User: The target is CutA, a bacterial divalent-cation tolerance protein. Its site combines two helices with neighboring strands and loops, and the binder is a 77-residue helical minibinder.

Target sequence: MDTQALQVFVTFPTRESAESVAEGLVANHLAACAQILGPIKSVYRWQGQVESASEWLCLIKTSQKAFQDLANFVKSRHPYEVPEIIAVPICDGIPAYLNWLFESLRI

Starting binder: SRADELAPEALKKAPPEERERFLKAYAEFKREAKKIRKEEKNPRKFGRRTDELAIRLNRELRGNYASYQEVFFAATR

Predicted structure:
């Protein structure tokens, strides 16, 4: 039963990679939709130093049932060896929107 | 042929000249990614540089970047 909607976050080093993967996810019914925000500034620690980079953030609507396939699709097409692919539950939403979200994932 | 073993499914239907250009670009990607790995130990910076390389090579192929990403980035794993 795939009744749990998820908001997934994935970051990319380029707009092109974010767009390409987002389009592929939607086309393959792994995501209902994705928003692409960027550039964003990512701040992180690497080898004891605080560094930053410009990245692009994908906000992806999907389901718990689709998550593993989504993650595999992203990982195989991602320029990072260990990409940021994390999710939070969508606790509530307009019923018509949530229905559309789940219908968009039906294969 | 080895081109058939490396190419995305869509490219297998393309003219042989197009498959040869892809194989050449894939070989170039591998050589340059190896150089980048020696220079760049930061995973994000490595990923950005190899992604920019893949985008450039895909533009030269006039190909579908989405179809080539999987093959290119498999080479850096």
């Amino acid at each position: 039963m795939d009744t749990q909607a998820l908001q997934v976050f994935v970051t990319f080093p380029t707009r092109e990679s974010a767009e390409s993967v987002a389009e592929g996810l939607v086309a393959n019914h792994l995501a209902a939709c994705a928003q692409i925000l960027g550039p964003i500034k990512s701040v992180y620690r690497w080898q004891g130093q605080v560094e930053s980079a410009s990245e692009w953030l994908c906000l992806i609507k999907t389901s718990q049932k689709a998550f593993q396939d989504l993650a595999n699709f992203v990982k195989s097409r991602h320029p990072y060896e260990v990409p940021e692919i994390i999710a939070v539950p969508i606790c509530d939403g307009i019923p018509a929107y949530l229905n559309w979200l789940f219908e968009s994932l039906r294969i | 042929s080895r081109a058939d073993e490396l190419a995305p499914e869509a490219l297998k239907k393309a003219p042989p000249e197009e498959r040869e250009r892809f194989l050449k670009a894939y070989a170039e990607f591998k050589r340059e990614a190896k150089k980048i790995r020696k220079e760049e130990k930061n995973p994000r910076k490595f990923g950005r540089r190899t992604d920019e390389l893949a985008i450039r090579l895909n533009r030269e192929l006039r190909g579908n970047y989405a179809s080539y990403q999987e093959v290119f980035f498999a080479a850096t794993r």

How do they fit together?

Advisor: All structures and binding effects here are computed estimates, untested by experiment. The start of binder helix 3 and the preceding loop meet target strand residues Y44, W46, E51 and E55. Helix 3 then crosses target loop residues P13, T14 and P79, while helix 4 lies against the target helices carrying S17, S20 and R77. Each variant is compared with the parent sequence, the best binder so far.

User: Binder loop residue N42 hydrogen-bonds to target Y44 and E51 and touches W46. In helix 3, R44 lies against target Y44 and Y80 and pairs with E55, while I55 contacts target T14 and E16. Tell me whether N42I+R44I+I55N affects binding.

Advisor: It seems to: predicted binding weakens sharply, and no reliable arrangement of the complex emerges. The isoleucines cannot supply the old hydrogen bonds or salt bridge, and asparagine offers less nonpolar surface. Any of these could contribute.

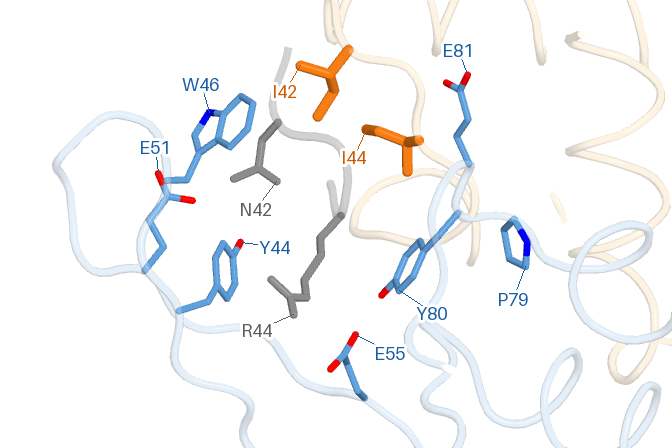
N42I+R44I overlaid on the parent pose near target Y44, W46, E51 and E55, with old side chains gray, new ones orange and target residues blue. The close-ups each come from a single predicted structure, whose polar contacts are dashed; some don't hold up in repeat predictions, and the text doesn't count them.

User: Binder K45, in helix 3, forms a salt bridge with target E51. Choose one label for K45I: beneficial, detrimental, or neutral.

Advisor: Neutral, by prediction, so the parent sequence stays. I45 makes no lasting contact, and hydrogen bonds from binder R48 to the target S54 backbone and binder Y65 to target S17 disappear. The salt bridge seems dispensable, perhaps because water competes for those charges.

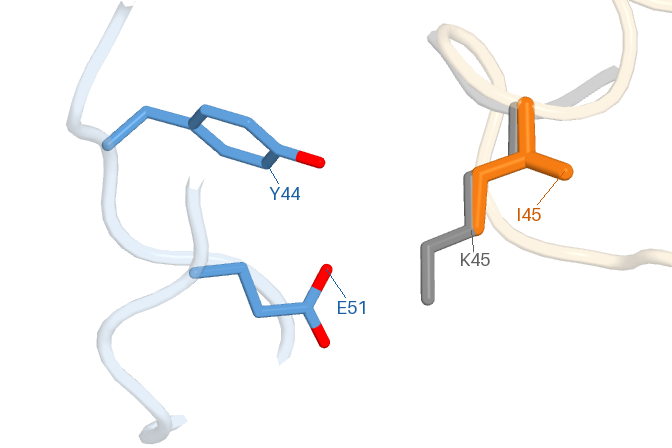
K45I beside target Y44 and E51.

User: Binder R37 in helix 2 grazes target E81, loop residue K41 brushes target W46, and R44 contacts target Y44, Y80 and E55. Is R37Y+K41D+R44Y a weaker or stronger partner?

Advisor: Much weaker, the predictions suggest, with no dependable placement. Losing the charge pair between binder R44 and target E55 is a plausible cause, though the changes are not separated.

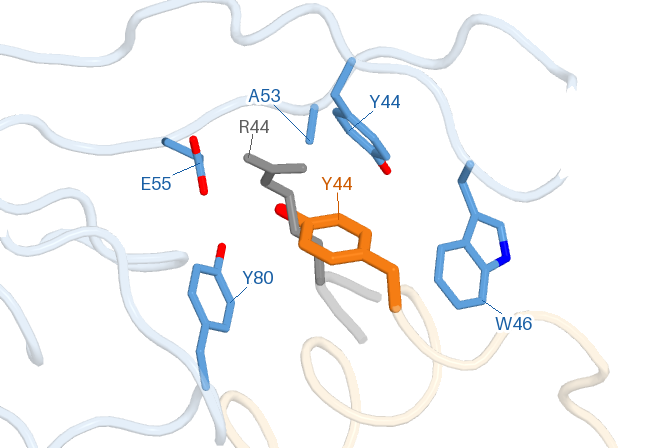
R44Y superimposed on the parent pose near target Y44, E55 and Y80.

User: Binder Q69, in helix 4, hydrogen-bonds to target S20 and the backbone of target R77, which it also rests against. R37 skims target E81, and N42 meets target Y44, W46 and E51. Does R37K+N42L+Q69L bind less well than the parent sequence?

Advisor: Yes, far less well in the model, which cannot place it confidently. Both leucines remove hydrogen-bonding amides, and either loss might matter.

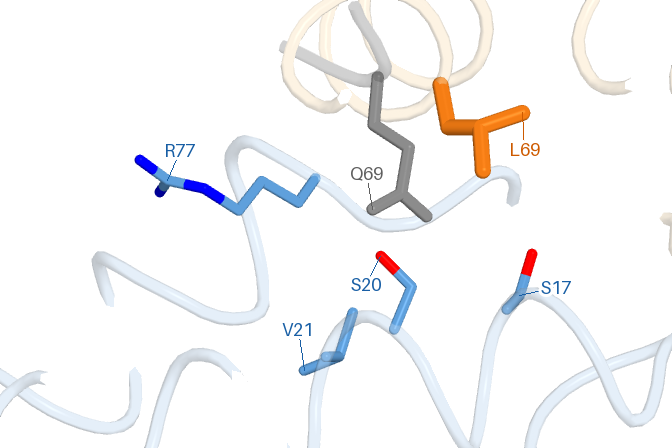
Q69L overlaid on the parent pose near target S17, S20, V21 and R77.

User: Judge N42L alone, replacing the binder amide that bonds to target Y44 and E51: does binding drop?

Advisor: Yes, predicted binding drops steeply, leaving no trustworthy pose. Leucine is close to asparagine in size, which suggests that the polar group matters. This change could account for the previous result by itself, so Q69L remains unjudged.

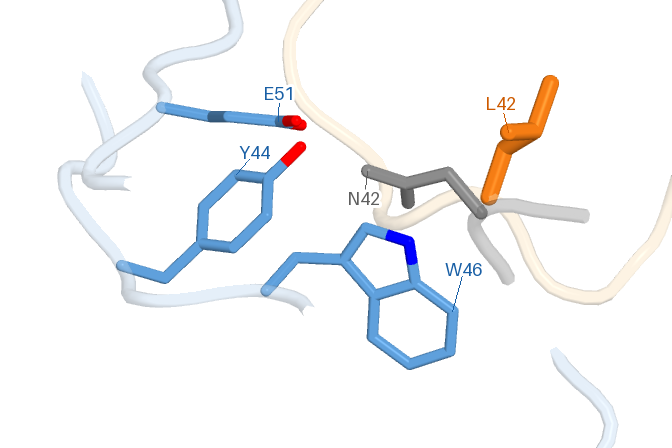
N42L superimposed on the parent pose beside target Y44, W46 and E51.

User: Binder P43 begins helix 3 and, like N42, rests on target W46. A66 in helix 4 lightly touches target S20 and R77. What consequence does N42W+P43A+A66G have for binding?

Advisor: Modelled binding becomes far weaker, and the pose is uncertain. Tryptophan may crowd the asparagine's place, alanine lacks the proline ring, and glycine can loosen a helix. Their shares are unknown.

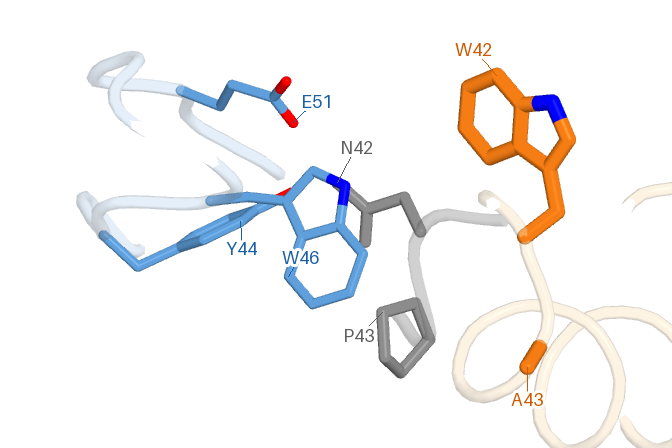
N42W+P43A overlaid on the parent pose near target Y44, W46 and E51.

User: Tell me whether P43R, replacing just the binder ring against target W46, affects binding.

Advisor: It seems to: computed binding weakens greatly, with no convincing complex. Proline probably both fits against the indole and steadies the start of the helix, jobs poorly suited to a flexible, charged arginine.

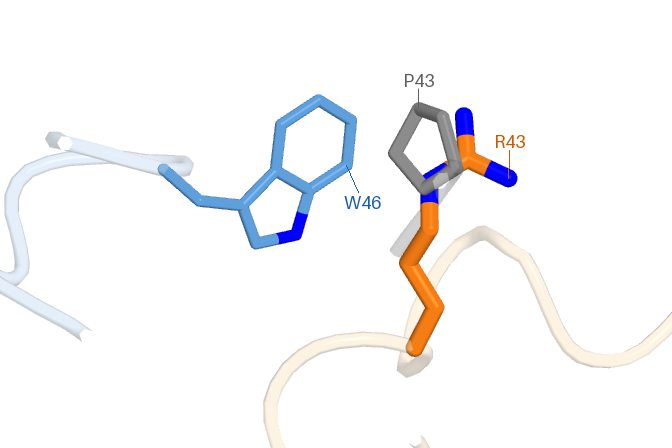
P43R superimposed on the parent pose beside target W46.

User: Binder R48, in helix 3, touches target P13 and hydrogen-bonds to the target backbone at P13 and S54. P43 meets target W46, and R44 pairs with target E55. Is P43F+R44E+R48M beneficial, detrimental, or neutral?

Advisor: Strongly detrimental, by prediction, with no reliable contacts to inspect. Glutamate may repel target E55, but the proline and the side-chain hydrogen bonds of binder R48 are removed too.

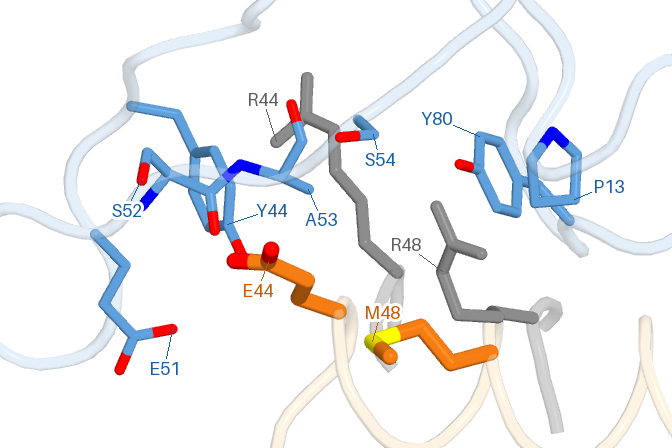
R44E+R48M overlaid on the parent pose near target P13, Y44, S54 and Y80.

User: Binder D51, in helix 3, nestles against target P13, T14 and P79 and hydrogen-bonds to T14 and S17. Is D51Q a weaker or stronger partner?

Advisor: Far weaker, it appears from the model, and its placement is unresolved. A short carboxylate suits two nearby hydroxyl groups, whereas the longer, neutral glutamine probably cannot reproduce that fit.

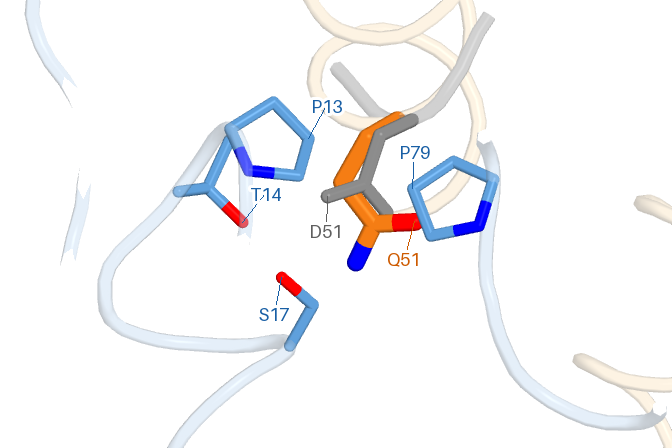
D51Q among target P13, T14, S17 and P79.

User: Binder P8 in helix 1 has no lasting target contact, T50 in helix 3 grazes target P79, and Q69 bonds to target S20 and R77. Does P8A+T50V+Q69M bind less well than the parent sequence?

Advisor: No, it is predicted to bind better and becomes the parent sequence. A8 stays out of contact, V50 still grazes target P79, and M69 only brushes target S17. Binder Y65 also stops resting on target E16. These contacts do not explain the gain, and no single change can be credited, but the glutamine's hydrogen bonds seem unnecessary here.

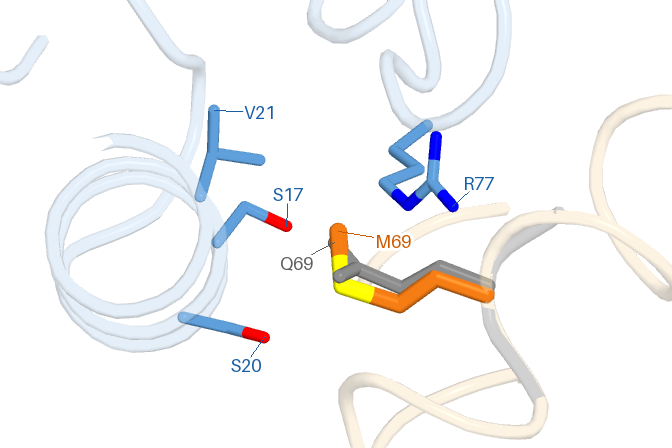
Q69M near target S17, S20, V21 and R77.

User: Binder F73, in helix 4, lies against target R77, H78 and P79. Judge F73Q: does binding drop?

Advisor: Yes, computed binding drops sharply. Q73 hydrogen-bonds to target S17 and still touches target R77, but leaves H78 and P79. Binder N42 also loses its bond to target Y44, R48 its packing with target P13, and E70 its contact with target S76. One new hydrogen bond apparently cannot replace a broad aromatic surface that helps seat the binder.

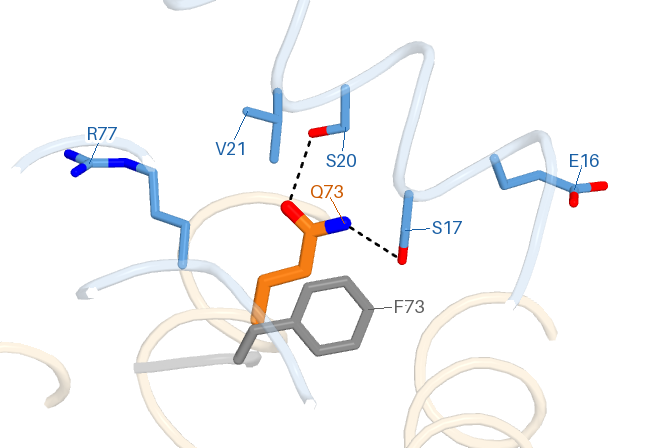
F73Q, with the parent binder overlaid on the new pose, near target S17, S20 and R77.

User: What consequence does D51H have, replacing the binder carboxylate bonded to target T14 and S17?

Advisor: Predicted binding becomes much weaker, without a credible pose. Histidine, like glutamine, is larger than aspartate and lacks its negative charge, so size, charge or both may matter.

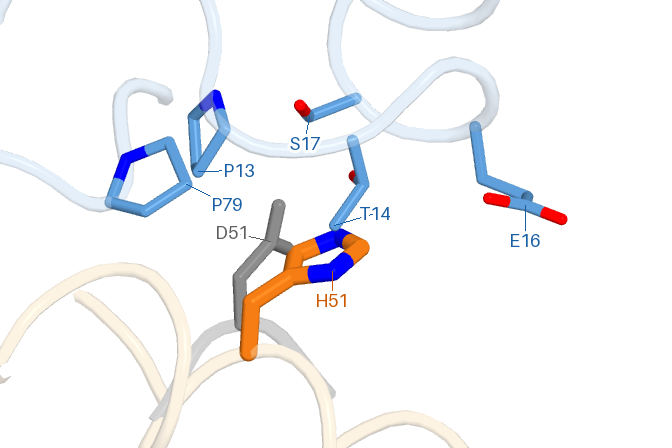
D51H beside target P13, T14, S17 and P79.

User: Binder N58, in helix 3, has no persistent target contact. Tell me whether N58S affects binding.

Advisor: It seems to: modelled binding improves, and the change joins the parent sequence. S58 makes no steady contact either, but binder Y65 gains packing against target E16 and S17, and M69 against target V21. A salt bridge from binder R59 to target E16 is lost. The smaller residue may let helix 4 settle more snugly.

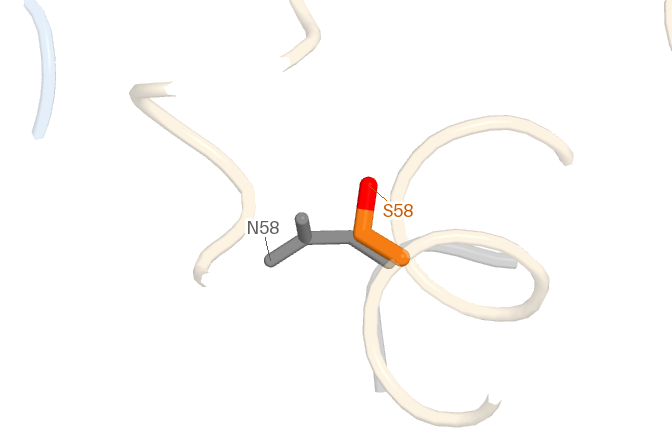
N58S, with no target residue near enough to draw.

User: Binder Y65, in helix 4, now covers target E16, S17 and S20. Choose one label for Y65V: beneficial, detrimental, or neutral.

Advisor: Detrimental, by prediction. V65 scarcely reaches target S20, binder M69 loses packing with target S17 and S20, and N42 loses its bond to target Y44, although the binder's R59 salt bridge returns. Valine is probably too short to cover this helix face.

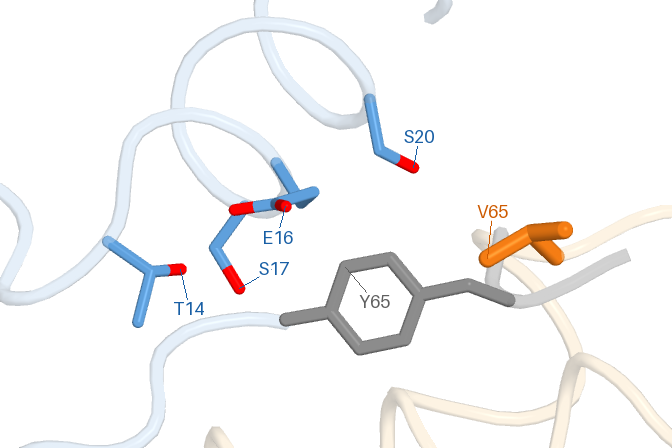
Y65V near target T14, E16, S17 and S20.

User: Binder R48 contacts target P13 and the S54 backbone, E52 in helix 3 skims target T14, and F73 lies against target R77, H78 and P79. Is R48L+E52T+F73L a weaker or stronger partner?

Advisor: Much weaker in the model, with no secure placement. Losing the aromatic ring fits the F73Q result, but removing arginine's hydrogen bond or putting threonine in a helix could also contribute.

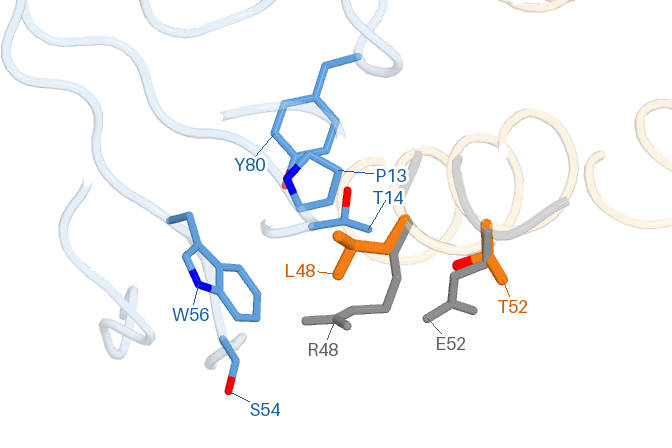
R48L+E52T overlaid on the parent pose near target P13, T14 and S54.

User: Binder E70, in helix 4, touches target S76 and forms a salt bridge with target R77. P43 rests on target W46, and D51 bonds to target T14 and S17. Does P43M+D51N+E70N bind less well than the parent sequence?

Advisor: Yes, it is expected to bind far less well, and no clear pose emerges. Two negative charges and the proline go together. Earlier variants cast suspicion on binder positions 43 and 51, while the role of E70 stays open.

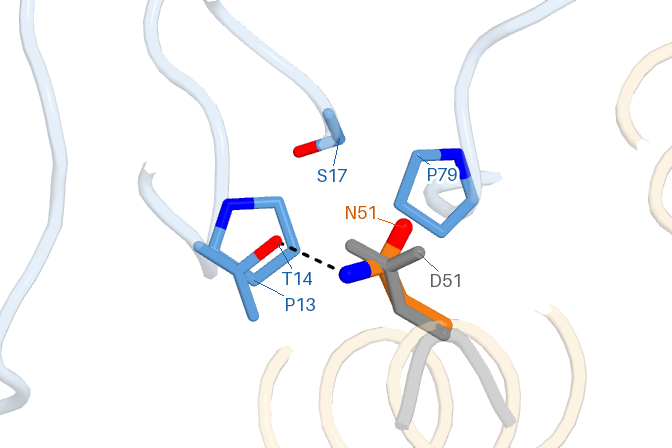
D51N among target P13, T14, S17 and P79.

User: Binder G63, in the loop between helices 3 and 4, has no regular target contact. Judge G63L: does binding drop?

Advisor: No, predicted binding climbs, and the change is kept. L63 has no lasting target contact either, so contacts do not explain the gain. Replacing glycine might stiffen the loop.

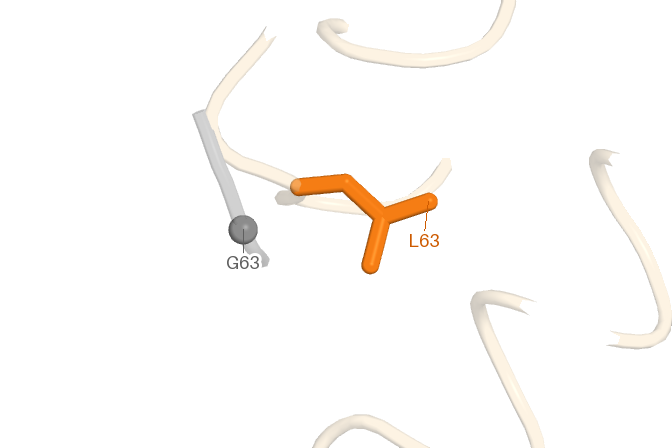
G63L, with no target residue close enough to show.

User: Which design is best overall?

Advisor: The one carrying P8A+T50V+N58S+G63L+Q69M. It is predicted to bind far better than the start, with a confidently modelled interface.

Its sequence: SRADELAAEALKKAPPEERERFLKAYAEFKREAKKIRKEEKNPRKFGRRVDELAIRLSRELRLNYASYMEVFFAATR

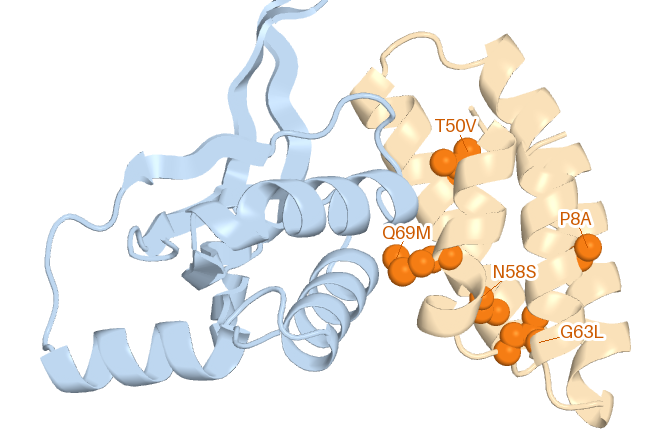
The whole final complex, with the target pale blue, the binder pale orange and side chains differing from the start as orange spheres.

User: What does this target want from a binder?

Advisor: The predictions favor a small hydrogen-bonding amide at binder position 42 for target Y44 and E51, proline at 43 against target W46, and aspartate at 51 for target T14 and S17. On helix 4 they favor aromatics: Y65 along target E16, S17 and S20, and F73 against target R77, H78 and P79. Single changes support all five.

Binder M69 ends up against target S17, S20, V21 and R77. Binder R44 and E70 supply complementary charges, while R48 and I55 add packing, though these positions are only changed in combinations. Away from the interface, serine at 58 and leucine at 63 are favored, and the K45 salt bridge looks optional.

The predictions argue against leucine at binder position 42, arginine at 43, larger neutral residues at 51, and trading the aromatic rings for valine at 65 or glutamine at 73.